# An antibody Fv against an AlpA family phage regulatory protein

A phenylalanine near the end of a short helix is the landmark of this site on an AlpA family phage regulatory protein from Enterobacterales. A small loop follows it, and a longer helix runs alongside. All structures and binding effects described here are predicted by computer, and none is measured in a laboratory.

Target sequence: MNTTDTTDTTNAPSPLDEPLVDMKFITQFTGSTDKWFYKQIQEGKFPKPIKLGRSSRWQKSQVEAWLQARIDESCE

Starting Fv: VH: QVQLQQSGGGSVKPGGSLKLSCSASGFTYDTGWMSWVRQTPEKRLEWVASMENDGSAYYPDTVKGRFTISRDTVKNIVYLQMSSLRSEDTAMYYCVRMNAMSSYWGQGTTVTVSS VL: DVLLTQTPLSLPVSLGEQASISCRSSQSLLDSYGYNYLEWYLQKPGQSPKLLIYKASSRYSGVPDRFSGSGSGTDFTLKISRVEAEDLGIYYCFQNLYNTKTFGGGTKLEIK

Backbone model:
């Protein structure tokens, strides 16, 4: 998985300790598709984004917790 | 119950072709990103293909141009088309669903390439 | 391409002893969010590989707490605090940060 990394620093005013991630991160992290996640948002099964202008962001911890819950369900 | 069910292996002469299949079921989330990993007779594990969530495919140089990963999104099946097979392609082939926090492996399918 | 070098290649132990396996990556596996995309797998005879550790140090569901992973960036270690017979097999490290995926060469854990 490539990092998205090159240099475009958006300086959020502190104390933002919680990383915000975008849909590209979510699809790379979970292995699911953006189309599928937007459907989940419509159905209330995935958190709605934080809107930053035209950009959508989520808290990293929300994404991790969501994925952990799906893993736990799949192991039952 | 999560399952990755594989089929399509077998024996073939050098230069031949095989197509492997992997059917995913029981996931509570999209299984759009899949990989193929092979295990050589020497027990080395080698990644040989991935399809990312956007449909992009990636391969190591050892198989690039000879192997093609593809999928049927309706049936939730991923394939590995193998062409121009060589004796060093002899291995157990696994389909794998992985993300940053988990992986699920199919049962494995043997491919033997020998003259 | 990212090279993962495991050491040792063979690790004989007595039951109840500690085992330690090293994996070194030719490139950093740490992403910009602080995740190390390094995994450890165990393959027991006759089975497919099974995930033990993800994110360098997180135990996968059902993995006993005698397994621990550590390290960051390029240097990683798997430790087994007290080896049991069920722990024998081949251990692999694996990186999943880059588009090309890489396994280490494997470490066979066996009875001394």
């Amino acid at each position: 998985m490539n990092t998205t990394d090159t240099t475009d620093t958006t300086n959020a005013p502190s104390p933002l300790d919680e990383p915000l991630v975008d849909m590209k991160f979510i699809t790379q992290f979970t292995g699911s598709t953006d189309k599928w996640f937007y459907k989940q948002i419509q159905e209330g099964k995935f958190p709605k984004p934080i809107k930053l202008g035209r950009s959508s962001r989520w808290q990293k911890s929300q994404v991790e917790a969501w994925l952990q819950a799906r893993i736990d369900e799949s192991c039952e | 119950q999560v399952q990755l069910q594989q089929s399509g292996g077998g024996s073939v002469k050098p230069g031949g072709s095989l197509k492997l299949s992997c059917s995913a079921s029981g996931f509570t989330y999209d299984t759009g990103w899949m990989s193929w990993v092979r295990q050589t007779p020497e027990k080395r594990l080698e990644w040989v293909a991935s399809m990312e969530n956007d449909g992009s495919a990636y391969y190591p140089d050892t198989v690039k141009g000879r192997f093609t990963i593809s999928r049927d999104t309706v049936k939730n099946i991923v394939y590995l088309q193998m062409s121009s097979l060589r004796s060093e392609d002899t291995a157990m082939y696994y389909c794998v669903r992985m993300n940053a926090m988990s992986s699920y492996w199919g049962q494995g399918t043997t491919v033997t390439v020998s003259s | 391409d990212v090279l993962l070098t495991q050491t040792p290649l063979s690790l004989p132990v007595s039951l109840g002893e500690q085992a330690s396996i090293s994996c070194r990556s030719s490139q950093s596996l740490l992403d910009s969010y602080g995740y190390n995309y390094l995994e450890w797998y165990l393959q027991k005879p006759g089975q497919s590989p099974k995930l033990l550790i993800y994110k360098a140090s997180s135990r996968y569901s059902g993995v006993p707490d005698r397994f621990s992973g550590s390290g960051s960036g390029t240097d990683f270690t798997l430790k087994i605090s007290r080896v049991e017979a069920e722990d024998l097999g081949i251990y692999y490290c694996f990186q999943n940060l880059y588009n090309t995926k890489t396994f280490g060469g494997g470490t066979k854990l066996e009875i001394k």

Numbering is sequential along each chain. Antibody residues carry VH or VL, and unlabelled residues belong to the target. Each round mutates the parent, the best design so far.

In the starting model, VH CDR3 lies across Phe29, Thr30, Leu67, Gln68 and Ile71. VL CDR1 covers Val21, Phe25 and Lys60, and VL Lys55 forms a salt bridge with Glu64.

## Around Phe29 and the adjoining loop

Round 1 makes VH N99T, and the predicted effect is neutral. VH Asn99 rests against Thr30 and Leu67, and threonine keeps the same partners. Either small polar side chain appears to fit here. The parent stays.

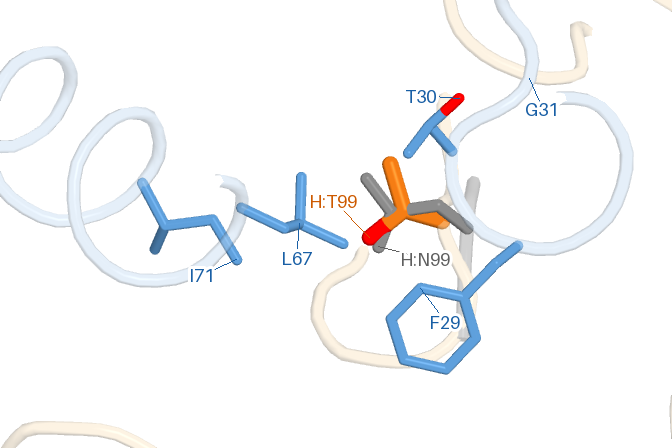
VH N99T near Thr30 and Leu67, with the old side chain gray, the new one orange and target residues blue. Here and below, any dashes link polar atoms that lie close in one sampled model; the discussion ignores those that don't recur across predictions.

Round 2, VH E52R, scores level with the parent. VH Glu52 has no steady contact with the target, whereas the longer arginine reaches Thr33. Neither that touch nor the charge reversal brings a predicted benefit, and the mutation is not kept.

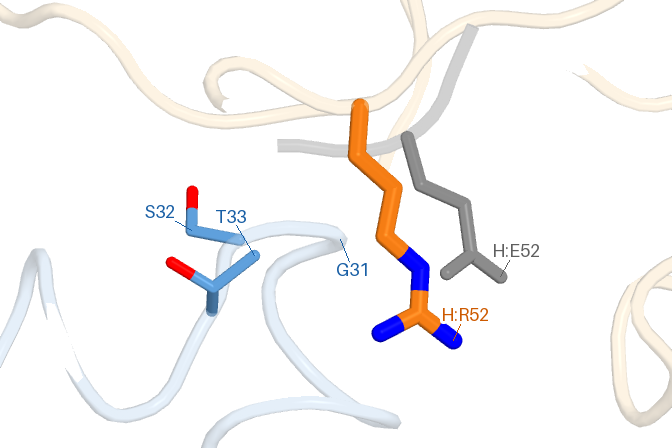
VH E52R beside Gly31, Ser32 and Thr33, with the old binder laid onto the new pose.

Round 3 pairs VH R97D with VL Y33F and scores far below the parent. No reliable complex emerges. In the parent, VL Tyr33 lies against Val21 and Phe25, with a backbone hydrogen bond to Lys60; phenylalanine keeps the ring but drops the hydroxyl. VH Arg97 makes no lasting target contact, though reversing a charge at the base of CDR3 could disturb that loop. Either mutation may be responsible.

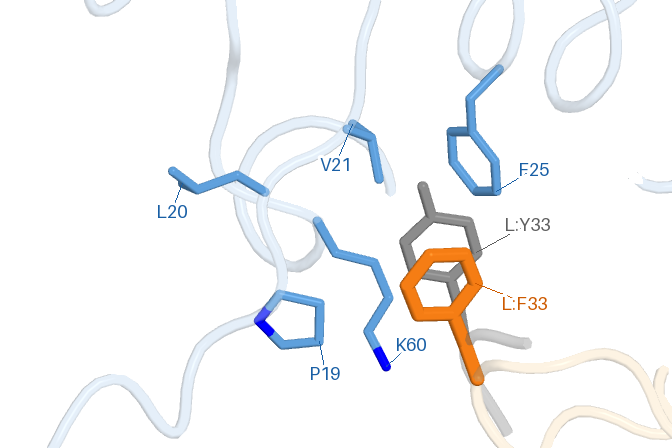
VL Y33F laid onto the parent's pose, near Val21, Phe25 and Lys60.

In round 4, VH A100K has a large positive predicted effect. Like the alanine, the lysine lies against Phe29 and shares a backbone-to-backbone hydrogen bond with it. The gains appear elsewhere: VH Thr31 meets Trp66, VL Tyr37 meets Phe29, and VL Tyr54 hydrogen-bonds to Gln68. Lysine gains no salt bridge to the target, so it may instead help both chains settle against the site. This variant becomes the parent.

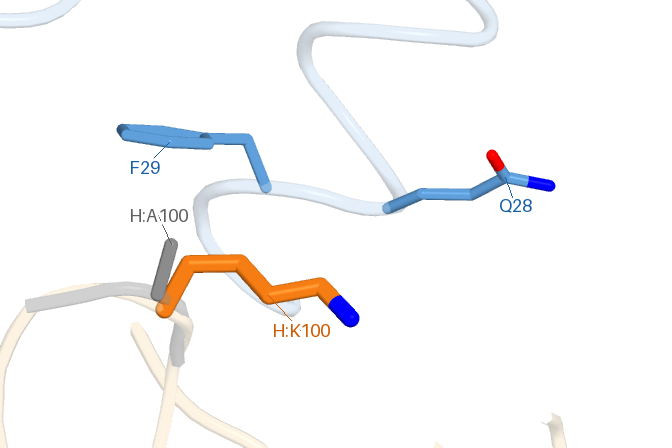
VH A100K next to Gln28 and Phe29.

## The tryptophans and the long helix

Round 5 combines VH T31R, VL Y35N and VL Y60M, and the predicted effect is strongly negative. The variant has no dependable placement on the target. In the parent, VH Thr31 sits against Trp36 and Trp66, where a long, charged arginine may be hard to accommodate. VL Tyr35 covers Phe25, Phe29 and Lys60 and hydrogen-bonds to Glu64, while VL Tyr60 only grazes Ile71. This round cannot separate the three mutations.

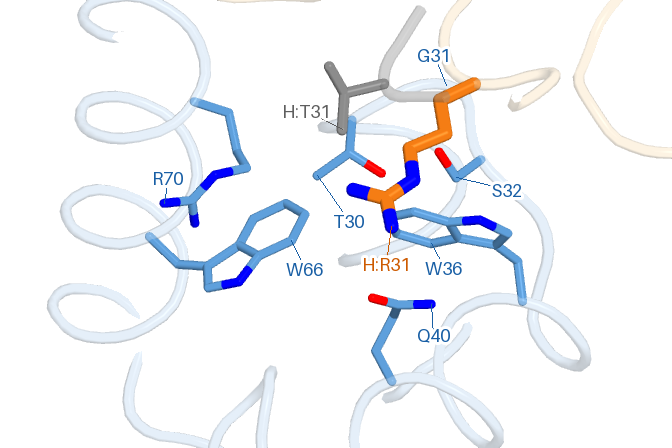
VH T31R laid onto the parent's pose, near Trp36, Trp66 and Arg70.

With VH N53K and VH N99H, round 6 scores below the parent. VH Asn53 touches Gly31 and Ser32 and hydrogen-bonds to the Gly31 backbone; lysine retains only the Ser32 contact. VH His99 keeps Thr30 and Leu67 and adds Ile71, but the bond from VL Tyr54 to Gln68 disappears. The lost hydrogen bonds plausibly outweigh the added packing, although neither mutation is tested alone.

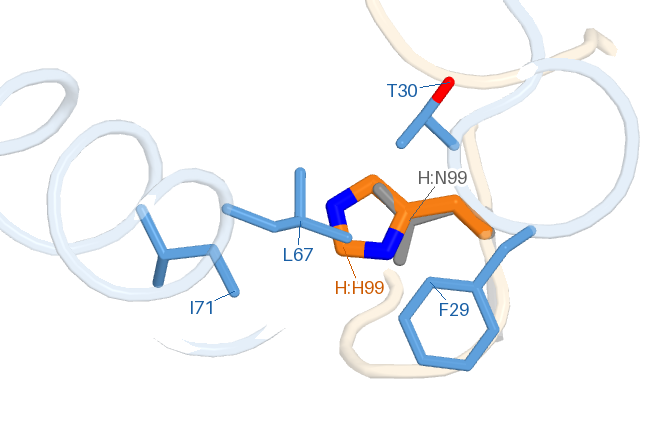
VH N99H among Thr30, Leu67 and Ile71, with the old binder laid onto the new pose.

Round 7 introduces VH Y29F, E52R and M101I, and lands far below the parent. The complex is too uncertain for new contacts to be read. In the parent, VH Tyr29 leans on Arg70, and VH Met101 spans Phe29, Glu64, Leu67 and Gln68. Isoleucine is shorter and branched near the backbone, so it may not follow the helix surface as methionine does. VH E52R is neutral alone on the starting design, which casts more suspicion on the other two.

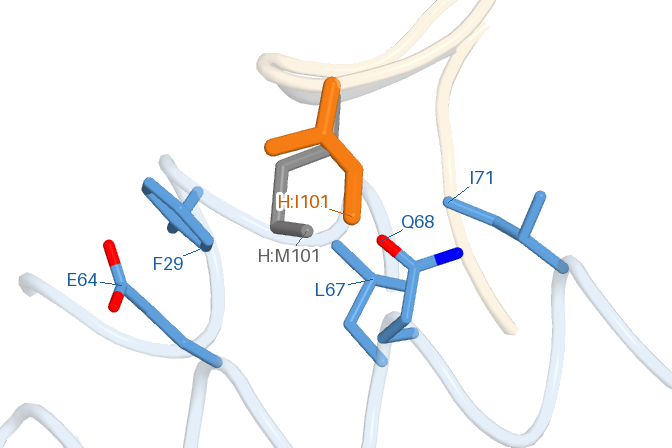
VH M101I laid onto the parent's pose, near Phe29, Glu64, Leu67 and Gln68.

For round 8, VH N99L with VL Y35R, the predicted effect is large and negative. No trustworthy arrangement is found. Leucine replaces the polar VH Asn99 beside Thr30 and Leu67. Arginine replaces a ring that covers Phe25 and Phe29, and although it might pair with Glu64, it also brings positive charge toward Lys60. Both are possible causes, and the round 4 design remains the parent.

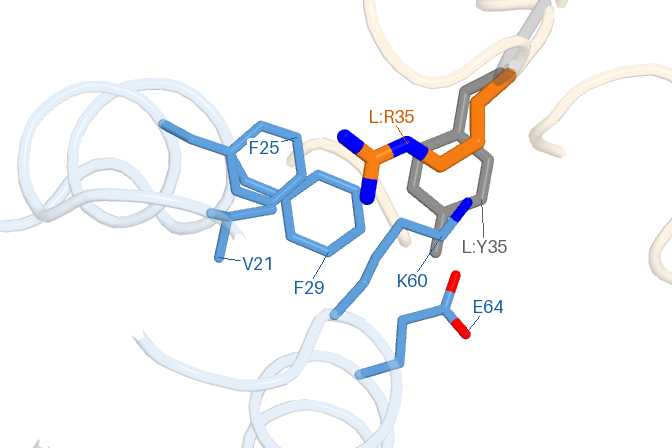
VL Y35R laid onto the parent's pose, near Phe25, Phe29, Lys60 and Glu64.

## The edges of the site and their neighboring loops

Round 9 makes VL T100P, with no appreciable predicted effect. Neither threonine nor proline at this CDR3 position holds a contact with the target, which fits the result. The mutation is not carried forward.

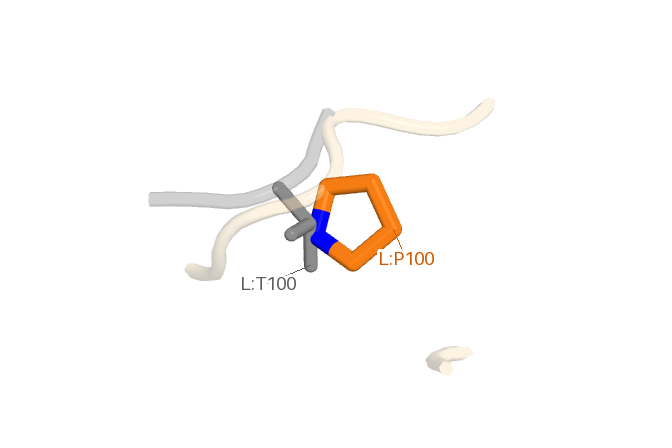
VL T100P, with no target residue close enough to be drawn.

VH Y104F, in round 10, scores below the parent. VH Tyr104 just brushes Ile71, Ser74 and Cys75, while phenylalanine sits more firmly on Ser74 and Cys75. However, VH CDR1 changes partners. VH Asp30 gains contact with Ser32 and hydrogen bonds to Thr33, but VH Thr31 leaves both tryptophans, and VH Gly32 loses its backbone bond to Thr30. In this parent, the local gain seems to cost more valuable contacts elsewhere.

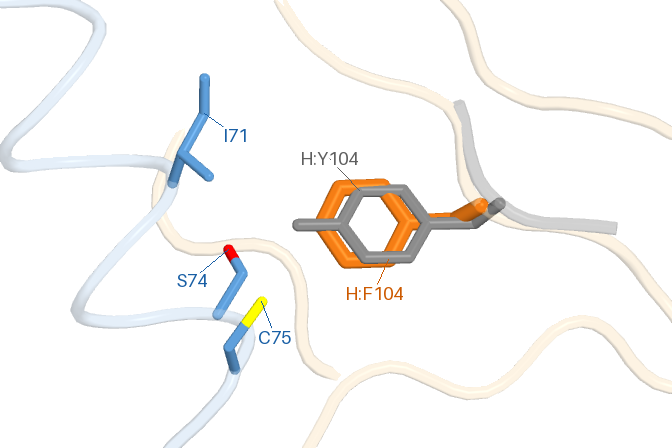
VH Y104F beside Ile71, Ser74 and Cys75.

Round 11 brings together VH D30Q, T31I and N99T, and the predicted effect is positive. All three keep their partners. VH Gln30 touches Trp36 and retains the backbone hydrogen bond to Ser32, VH Ile31 lies on Trp36 and Trp66, and VH Thr99 meets Thr30 and Leu67. Removing a charge and adding hydrocarbon surface may suit the tryptophan rings. The neutral result for VH N99T in round 1 points toward the CDR1 pair without proving it. All three mutations enter the new parent.

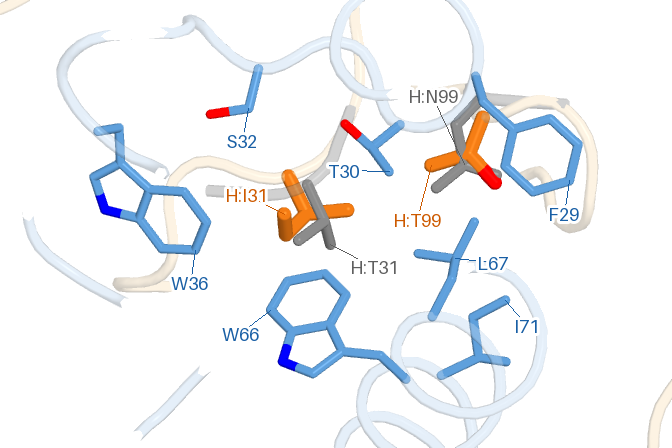
VH T31I and VH N99T near Trp36, Trp66, Thr30 and Leu67.

Round 12 applies VH Y104F and VL Y35N and scores above the parent. VL Asn35 gives up the tyrosine's contacts with Phe25 and Phe29, but keeps a hydrogen bond to Glu64 and adds one to Lys60. An amide can both donate and accept, which suits these opposite charges. VH Phe104 settles on Cys75 where tyrosine only skims Ile71 and Ser74, and VH Val2 gains packing and a backbone bond with Ser74.

Both mutations are carried forward. The reversal for VH Y104F since round 10 could reflect its partner mutation or the round 11 changes. VL Y35N is evidently tolerable here, which shifts suspicion in round 5 toward its companions.

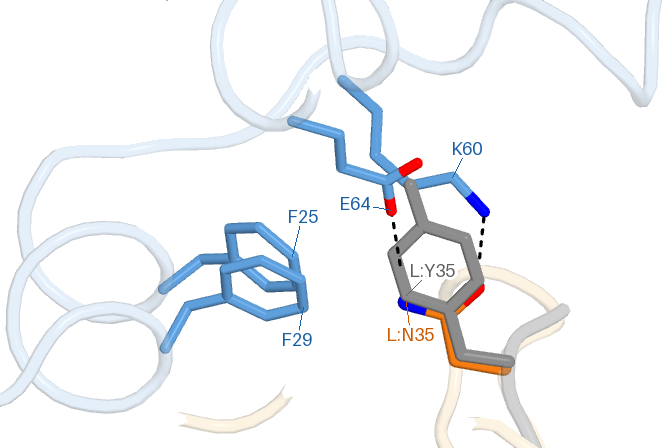
VL Y35N among Phe25, Phe29, Lys60 and Glu64.

## The CDR1 loops and VH CDR3

Round 13 tests VH W33F, VL Y33M and VL Y37T, and the predicted effect is sharply negative. The Fv finds no convincing position. In the parent, VH Trp33 covers Gly31, VL Tyr33 covers Val21 and Phe25, and VL Tyr37 meets Phe29. Each ring shrinks or disappears, so lost packing is a reasonable explanation, though it cannot be assigned to one site.

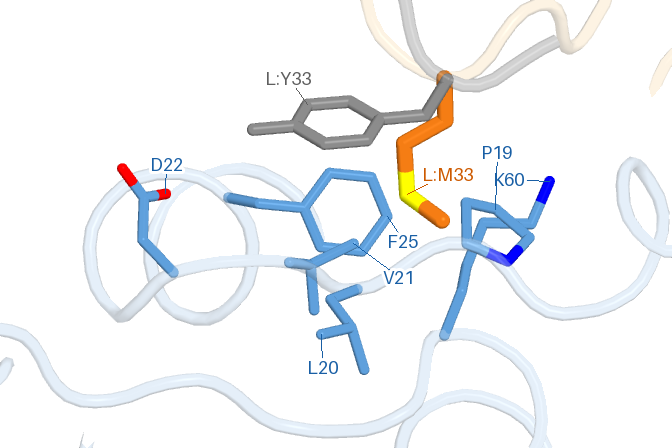
VL Y33M laid onto the parent's pose, near Val21, Phe25 and Lys60.

In round 14, VH G26A, VH G32A and VL Y33R together score far below the parent. The modelled complex is again unreliable. VH Gly26 has no steady target contact, but VH Gly32 bonds backbone to backbone with Thr30, an approach that even a methyl group could hinder. VL Arg33 would put charge beside Val21 and Phe25, close to Lys60. Every variant that replaces VL Tyr33 fares badly, but always with other mutations present.

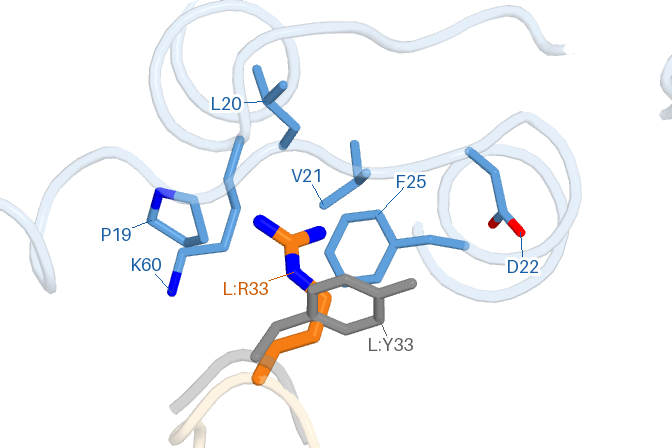
VL Y33R laid onto the parent's pose, near Val21, Phe25 and Lys60.

Round 15, VH W33L with VH M101N, has a strongly negative predicted effect. Its contacts cannot be assigned with confidence. Leucine lacks the flat face that VH Trp33 presents to Gly31. Asparagine is shorter and more polar than VH Met101, and probably covers Phe29 and Leu67 less well. As in round 7, reduced reach at this position may contribute.

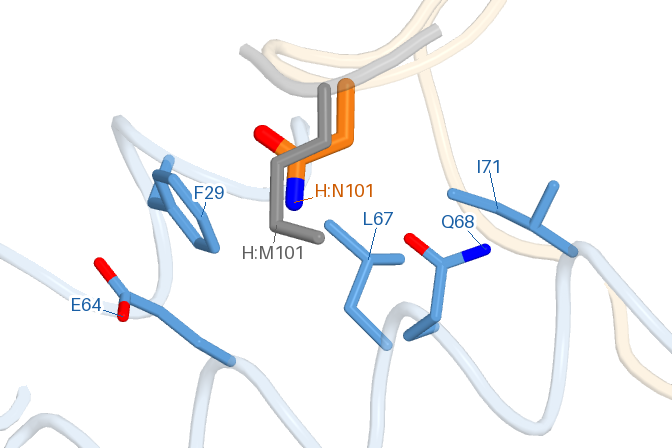
VH M101N near Phe29, Glu64, Leu67 and Gln68.

Round 16 makes VH G32L and VH T99L, and falls far below the parent. No credible binding arrangement results. Both mutations add bulk near Thr30, where VH Gly32 makes its backbone bond and VH Thr99 fits beside Leu67. Crowding is plausible, since variants with leucine or histidine at VH position 99 all lose ground, although each carries another mutation.

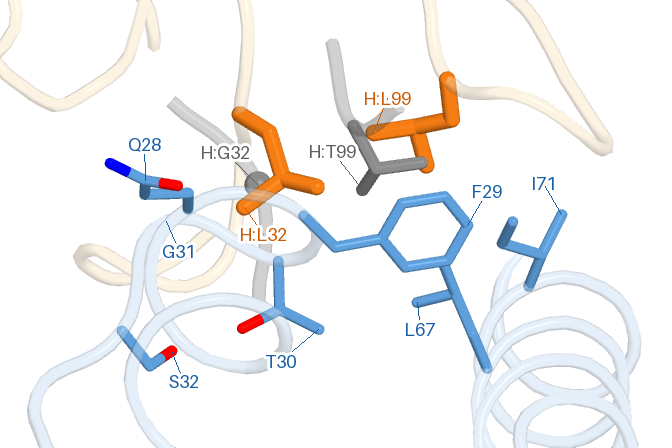
VH T99L and VH G32L around Phe29, Thr30, Gly31 and Leu67.

## The whole interface

The round 12 design is the best overall. It carries VH D30Q, T31I, N99T, A100K and Y104F, plus VL Y35N. Its predicted binding scores far above the start, and its interface is modelled with confidence.

Final Fv: VH: QVQLQQSGGGSVKPGGSLKLSCSASGFTYQIGWMSWVRQTPEKRLEWVASMENDGSAYYPDTVKGRFTISRDTVKNIVYLQMSSLRSEDTAMYYCVRMTKMSSFWGQGTTVTVSS VL: DVLLTQTPLSLPVSLGEQASISCRSSQSLLDSYGNNYLEWYLQKPGQSPKLLIYKASSRYSGVPDRFSGSGSGTDFTLKISRVEAEDLGIYYCFQNLYNTKTFGGGTKLEIK

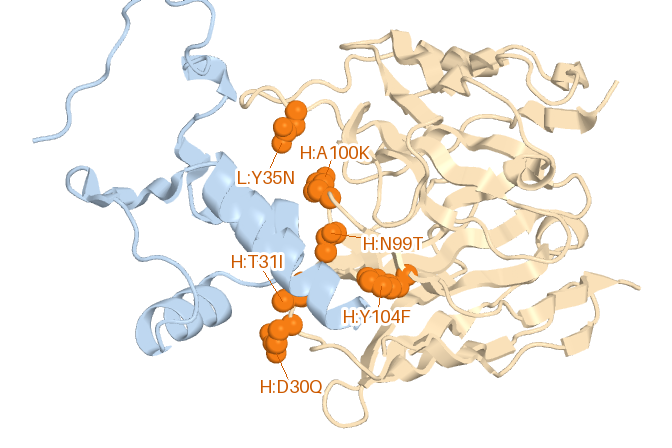
The final complex, with the target pale blue, the binder pale orange and side chains that differ from the start as orange spheres.

The predictions favor a binder that surrounds Phe29. VH Lys100 supplies packing and a backbone bond there, and is the only mutation shown to help on its own. Long, flexible VH Met101 links Phe29 to Leu67, while VL Tyr33 and VL Tyr37 provide rings against Phe25 and Phe29. Along the target loop, the favored arrangement has glycine at VH position 32, a small polar residue at VH 99, a broad ring at VH 33 and a hydrogen-bonding amide at VH 53.

Beside Trp36 and Trp66, the models prefer the uncharged pair VH Gln30 and VH Ile31. Lys60, Glu64 and Gln68 find polar partners in VL Asn35, VL Lys55 and VL Tyr54. Phenylalanine at VH 104 suits Cys75 only in the right context.

The predictions argue against bulk near Thr30, shorter replacements for VH Met101, loss of the rings at VH 33, VL 33 and VL 37, and arginine at VH 31, VL 33 or VL 35. These cautions come from combined mutations, so each remains tentative for any single position.